# Variants of a minibinder against CA_C3711

The target was the uncharacterized protein CA_C3711 from Clostridium acetobutylicum.

Target sequence: MSERIDISIELNGQQLDFCIPTEITMGRFTELMHQVLKGGVMPQNWTLKLKDKNIKVDDTDLIKELPIGSGDVFCILPTQERQENLNENI

Starting binder sequence: PPPRRRINVYVARNGVGFGLEGDPEPEPADEPVDEAESDPAVRAAHLAAASAMIALLLSLGRPIRVVIPDEPLSAASRRAIARAQARVLRELLQ

Predicted complex (target, then binder):
């Protein structure tokens, strides 16, 4: 069983607690959050930003390889669809 | 007043479900899951139900913990956490 951490997402003044495995990528974590938060009041497009930590995070990074641990908080960050770099099937 | 029981929301690769604080933890599957029976439409419906429940719980200020094992659960555990959904809804409607 992989190691898991308890983190939170700050959403509209509330904190939603999550228990996630550390052997998933940030990209997969973000995708899962989109799926489970789809029924809530969310911006049209958004991503996660680590609150009060200045670390570089890439979608392909494994969470266990990042300085992210239990008690960390993420914020919802609206996006501007910056992925206009030919959003086509490749 | 005493804190309300935390509601666990389980989001596994082969289904979603719920638990109340104190329920037995679901067990992961150690056997191959029948992938041919993993209908994407059924999985999407389960995730939509879970997301709607999460949104409702947040609107009610209920303490919740979303557990994402990112692995399949045993069939017995899947049934147990699906059955808990009725108990969670009943508790919310009281």
């Amino acid at each position: 069983m992989s190691e898991r951490i308890d983190i939170s997402i700050e959403l509209n003044g509330q904190q939603l607690d999550f228990c996630i495995p550390t052997e998933i990528t940030m990209g997969r974590f973000t995708e899962l959050m989109h799926q489970v938060l789809k029924g809530g009041v969310m911006p049209q497009n958004w991503t996660l930003k680590l609150k009060d930590k200045n670390i570089k995070v890439d979608d392909t990074d494994l969470i266990k390889e990042l300085p992210i641990g239990s008690g960390d908080v993420f914020c919802i960050l609206p996006t501007q669809e910056r992925q206009e770099n030919l959003n086509e099937n490749i | 007043p005493p804190p309300r029981r935390r509601i666990n929301v389980y989001v596994a690769r082969n289904g979603v479900g719920f638990g109340l604080e104190g329920d037995p933890e679901p067990e992961p599957a150690d056997e191959p899951v029948d992938e041919a029976e993993s209908d994407p439409a059924v999985r999407a419906a389960h995730l939509a139900a879970a997301s709607a429940m999460i949104a409702l719980l947040l609107s009610l200020g209920r303490p919740i913990r979303v557990v994402i094992p990112d692995e399949p659960l045993s069939a017995a555990s899947r049934r147990a956490i699906a059955r808990a959904q009725a108990r969670v809804l009943r508790e919310l409607l009281q």

All structures and outcomes below were computed rather than measured, and real binding may differ.

## Design 1: P3R/M53F/Q94R

The starting binder, the first reference, was changed at loop residues Pro3 and Gln94 and at Met53 in helix 1, none of which steadily contacted the target. Predicted binding was essentially unchanged, and the reference stood. The replacements also lacked steady contacts, which probably explained the result.

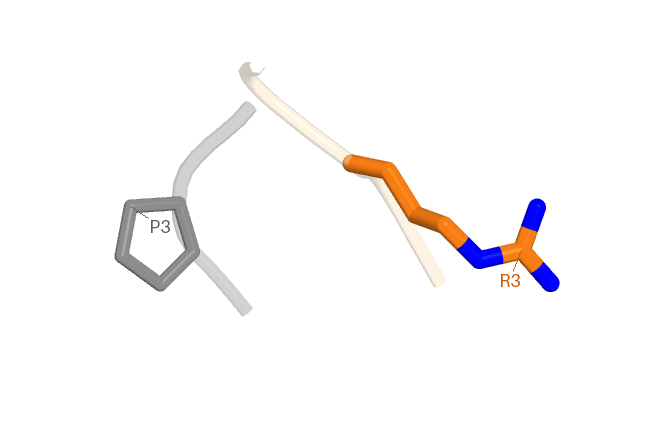
P3R, with no target residue near enough to draw; close-ups show old side chains in gray, new ones in orange and target residues in blue. Here and below, any dashes link polar atoms that lie close in one sampled model; only those that persist from model to model count as bonds in the text.

## Design 2: L58Y/V66N/D70Y

Binder Leu58 in helix 1 had touched target Leu16, while loop residue Asp70 met target Ile24 and formed a salt bridge with Arg28. Val66 in binder strand 3 had rested on target Phe18 and made backbone hydrogen bonds to Asp17 and Cys19.

The changes brought a large predicted loss and were dropped. The binder could no longer be placed reliably on the target. A polar asparagine beside target Phe18 may have disrupted the strand pairing, but no change was isolated.

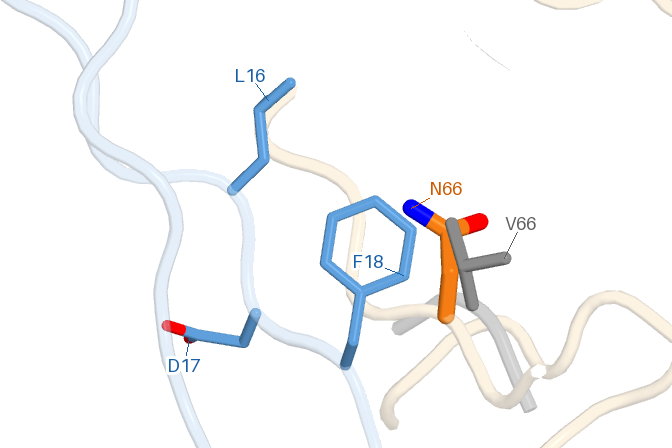
V66N with target Leu16, Asp17 and Phe18.

## Design 3: I7V/L58R/I68L

Binder Ile7 in strand 1 had no steady contact, and Leu58 lay against target Leu16. Ile68 in binder strand 3 touched target Phe18 and Leu32 and paired with the Cys19 backbone.

This design was inferior by the score and was set aside. Binder Arg58 reached target Leu11 and Leu16, and Leu68 met target Phe18, Ile20 and Val36. Binder Asp70 switched its salt bridge from target Arg28 to Arg4. These contacts did not clearly explain the loss.

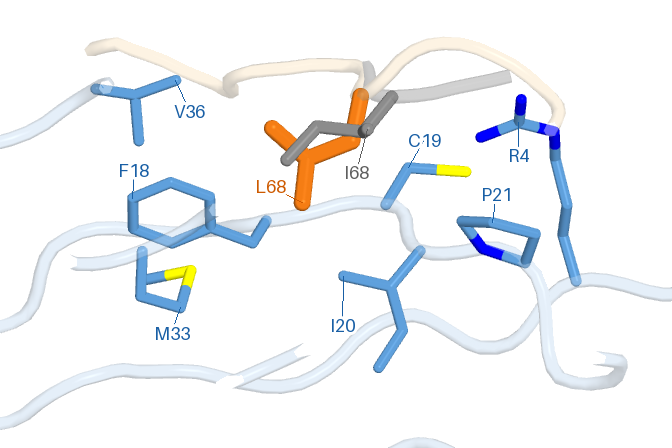
I68L with target Phe18, Cys19, Ile20 and Val36.

## Design 4: I68Y

Tyrosine replaced binder Ile68, which had contacted target Phe18 and Leu32. The change was computed to be neutral and was not kept. Tyr68 preserved the backbone pairing, touched target Leu32 and Val36, and hydrogen-bonded to Gln35. These contacts may have offset the one lost with target Phe18.

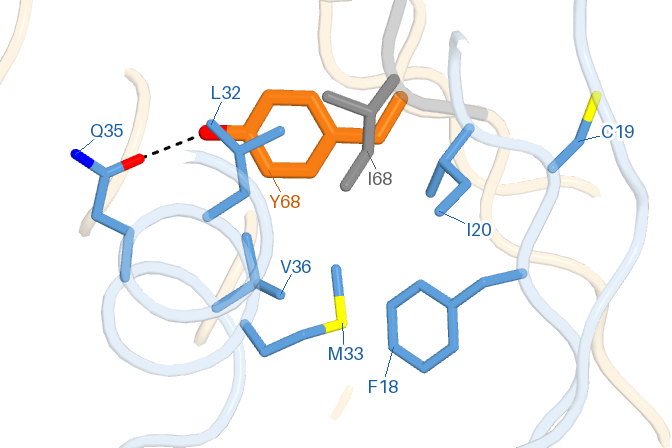
I68Y with target Phe18, Leu32, Gln35 and Val36.

## Design 5: S51R/I68L/P69Y

Binder Ser51 in helix 1 had touched target Val36. In strand 3, Ile68 lay against target Phe18 and Leu32, and Pro69 only grazed target Arg4 and Pro21.

Expected to be a stronger binder, this design became the reference. Binder Arg51 hydrogen-bonded to the target Gln35 backbone and lay along Val36 and Lys38. Binder Leu68 touched target Phe18 and Val36 and made a backbone hydrogen bond to Arg4, against which binder Tyr69 also rested. The longer reach at positions 51 and 69 may have helped, although the contributions were not separated.

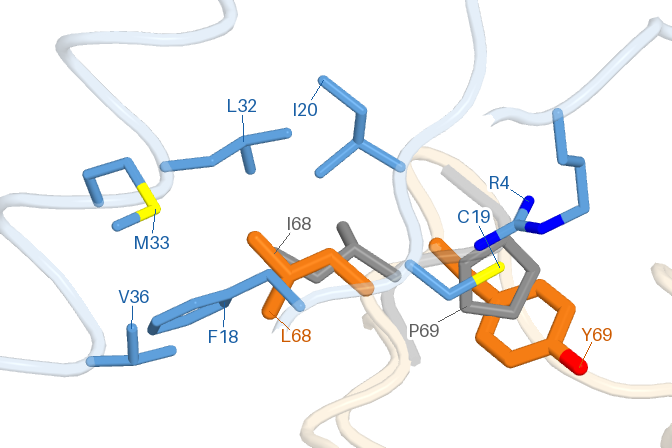
I68L and P69Y with target Arg4, Phe18, Cys19 and Val36.

## Design 6: R51S/V66I/L68I

Binder Arg51 had engaged target Gln35, Val36 and Lys38, while binder Val66 and Leu68 both touched target Phe18. The combination was probably inferior by the score, so design 5 remained the reference. Binder Ile66 added target Leu16, and Ile68 shifted to target Ile20, Pro21 and Met33. Ser51 reached only target Val36, a possible cost of its shorter side chain.

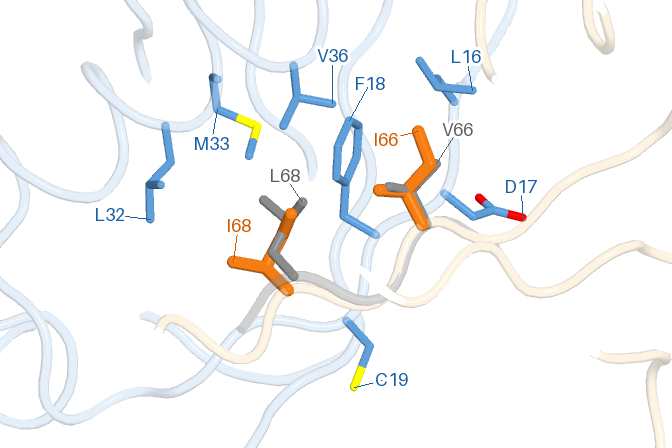
L68I and V66I with target Leu16, Phe18, Met33 and Val36.

## Design 7: I7V

Binder Ile7, without a steady target partner, was shortened to valine. No appreciable difference was predicted, and the reference was retained. Val7 likewise made no lasting contact, consistent with a position outside the interface.

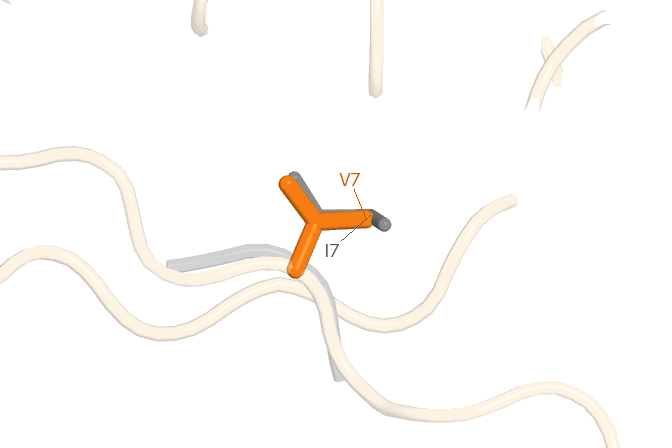
I7V, with no target residue close enough to show.

## Design 8: R13L/L58R/I64F

Binder loop residue Arg13 had sat near the similarly charged target Arg28. Leu58 in helix 1 and Ile64 in strand 3 both touched target Leu16.

A slight predicted gain made this the new reference. Binder Arg58 contacted target Leu11 and Leu16 and hydrogen-bonded to Gln14, whereas Leu13 and Phe64 only brushed the target. Binder Arg43 gained a hydrogen bond to target Gln35. Reduced charge repulsion or the added hydrogen bonds could have contributed.

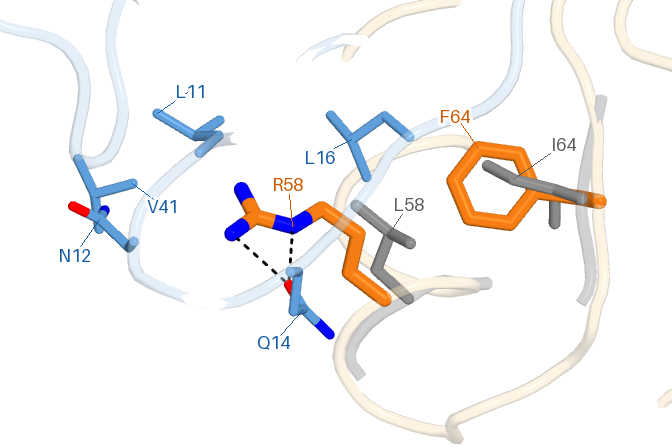
L58R and I64F with target Leu11, Gln14 and Leu16.

## Design 9: L13R/L68I/Y69R

Binder Leu13 had grazed target Arg28, Leu68 had touched target Phe18, Ile20 and Val36, and Tyr69 had rested on target Arg4. The design was about level by the score and was not adopted. Binder Arg13 and Arg69 approached the positive target residues Arg28 and Arg4, respectively, while Ile68 retained hydrophobic contacts. A new salt bridge from binder Glu25 to target Arg4 may have balanced the repulsion.

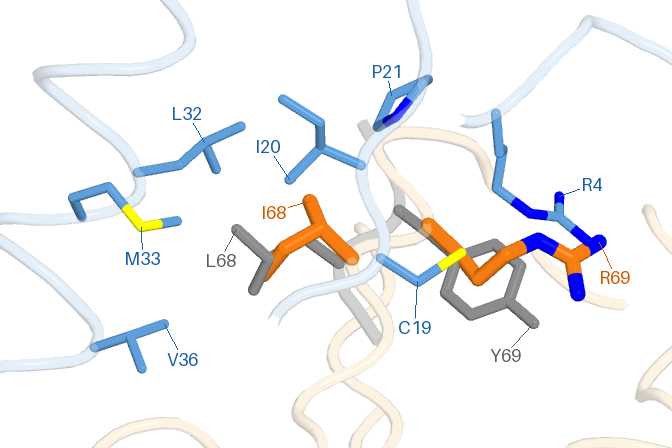
L68I and Y69R with target Arg4, Ile20, Pro21 and Met33.

## Design 10: R58N/L68E/Y69D

Binder Arg58 had contacted target Leu11, Gln14 and Leu16, Leu68 had occupied the hydrophobic patch around target Phe18, and Tyr69 had touched target Arg4.

The changes were computed to be unfavorable and were discarded. Asn58 kept only the bond to target Gln14, and Glu68 placed a charge against target Phe18, Leu32 and Val36. Lost packing and the cost of removing water from a carboxylate probably outweighed the new salt bridge from Asp69 to target Arg4.

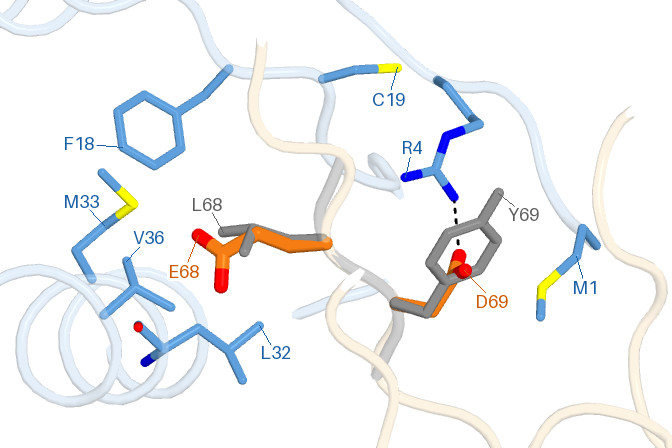
L68E and Y69D with target Arg4, Phe18, Leu32 and Val36.

## Design 11: L68W

Tryptophan replaced binder Leu68, which had touched target Phe18, Ile20 and Val36. The result was expected to be a weaker binder, and leucine stayed. Trp68 kept its backbone bonds but left target Phe18 and Val36 for Pro21, Ile24, Arg28, Phe29 and Leu32. Binder Arg43 and Arg58 lost their hydrogen bonds to the target, suggesting that the bulky ring altered the fit.

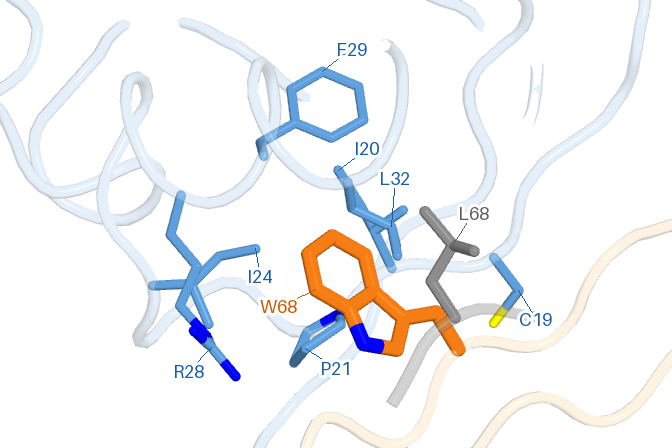
L68W with target Ile20, Pro21, Ile24, Arg28, Phe29 and Leu32.

## Design 12: R51S/S59R/L68I

In binder helix 1, Arg51 had met target Gln35, Val36 and Lys38, while Ser59 had no steady partner. Binder Leu68 had touched target Phe18, Ile20 and Val36.

Neither a gain nor a loss was predicted, leaving the reference in place. Ser51 touched only target Val36, Arg59 made no lasting contact, and Ile68 met target Ile20, Pro21 and Met33. Binder Arg51 thus seemed dispensable here, perhaps because repulsion from target Lys38 had offset its contacts.

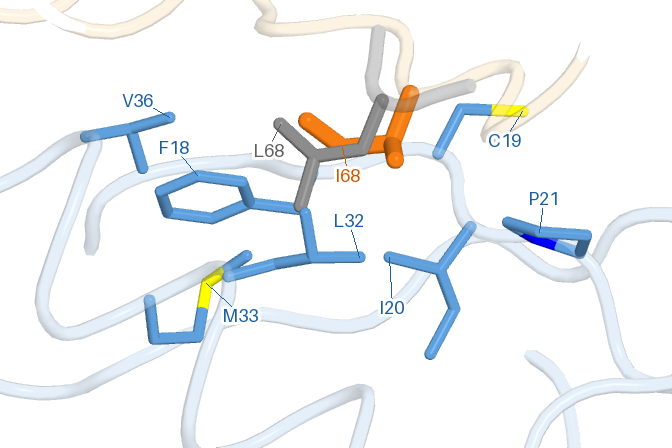
L68I with target Phe18, Ile20, Pro21 and Met33.

## Design 13: V66I

Binder Val66, which touched target Phe18 and paired with Asp17 and Cys19, became isoleucine. The computed effect was negligible, and valine was retained. Ile66 made the same contacts, so the extra carbon apparently added little.

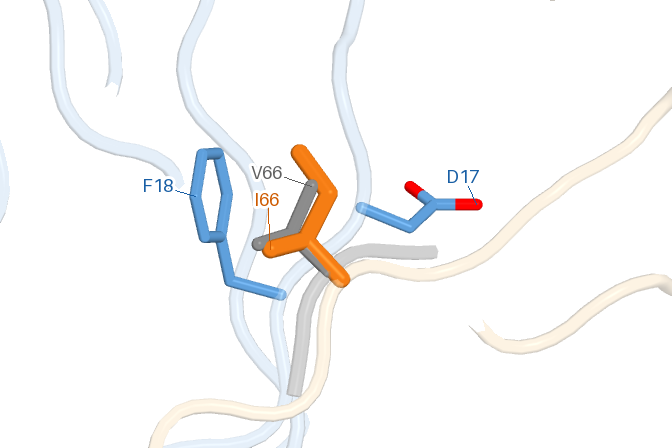
V66I with target Asp17 and Phe18.

## Design 14: I7V

Binder Ile7, still lacking a steady target contact, was changed to valine in design 8. The variant was slightly superior by the score and became the reference. Val7 made no steady contact either, leaving the gain unexplained.

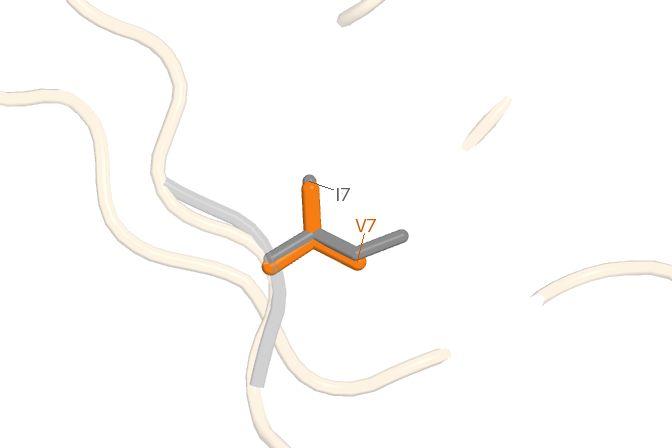
I7V, with no target residue within drawing range.

## The resulting binder

Design 14 was the best overall, carrying I7V/R13L/S51R/L58R/I64F/I68L/P69Y. It showed a large predicted gain over the start and a confidently modelled interface.

Final sequence: PPPRRRVNVYVALNGVGFGLEGDPEPEPADEPVDEAESDPAVRAAHLAAARAMIALLRSLGRPFRVVLYDEPLSAASRRAIARAQARVLRELLQ

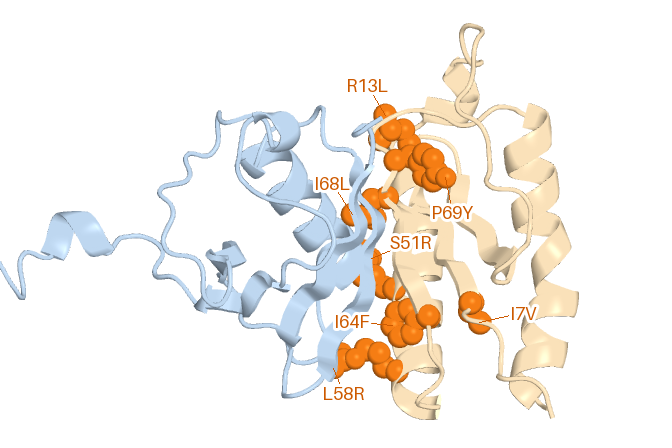
The final complex, with the target pale blue, the binder pale orange and side chains differing from the start as orange spheres.

The predictions favored a binder strand paired through positions 66 and 68 with the backbone of target Asp17 and Cys19. Valine or isoleucine suited position 66, against target Phe18. Position 68 accepted leucine, isoleucine or tyrosine. Beside these, binder Arg65 and Asp70 formed salt bridges with target Asp6 and Arg28, respectively, while Val67 covered target Cys19 and Tyr69 met target Arg4.

On the binder helix, arginines at 43, 51 and 58 supplied hydrogen bonds to target Gln35 and Gln14, although none was shown to help on its own. The predictions disfavored tryptophan at 68. Less certainly, because other changes accompanied them, they also argued against Asn66 or Glu68 facing the target's hydrophobic patch.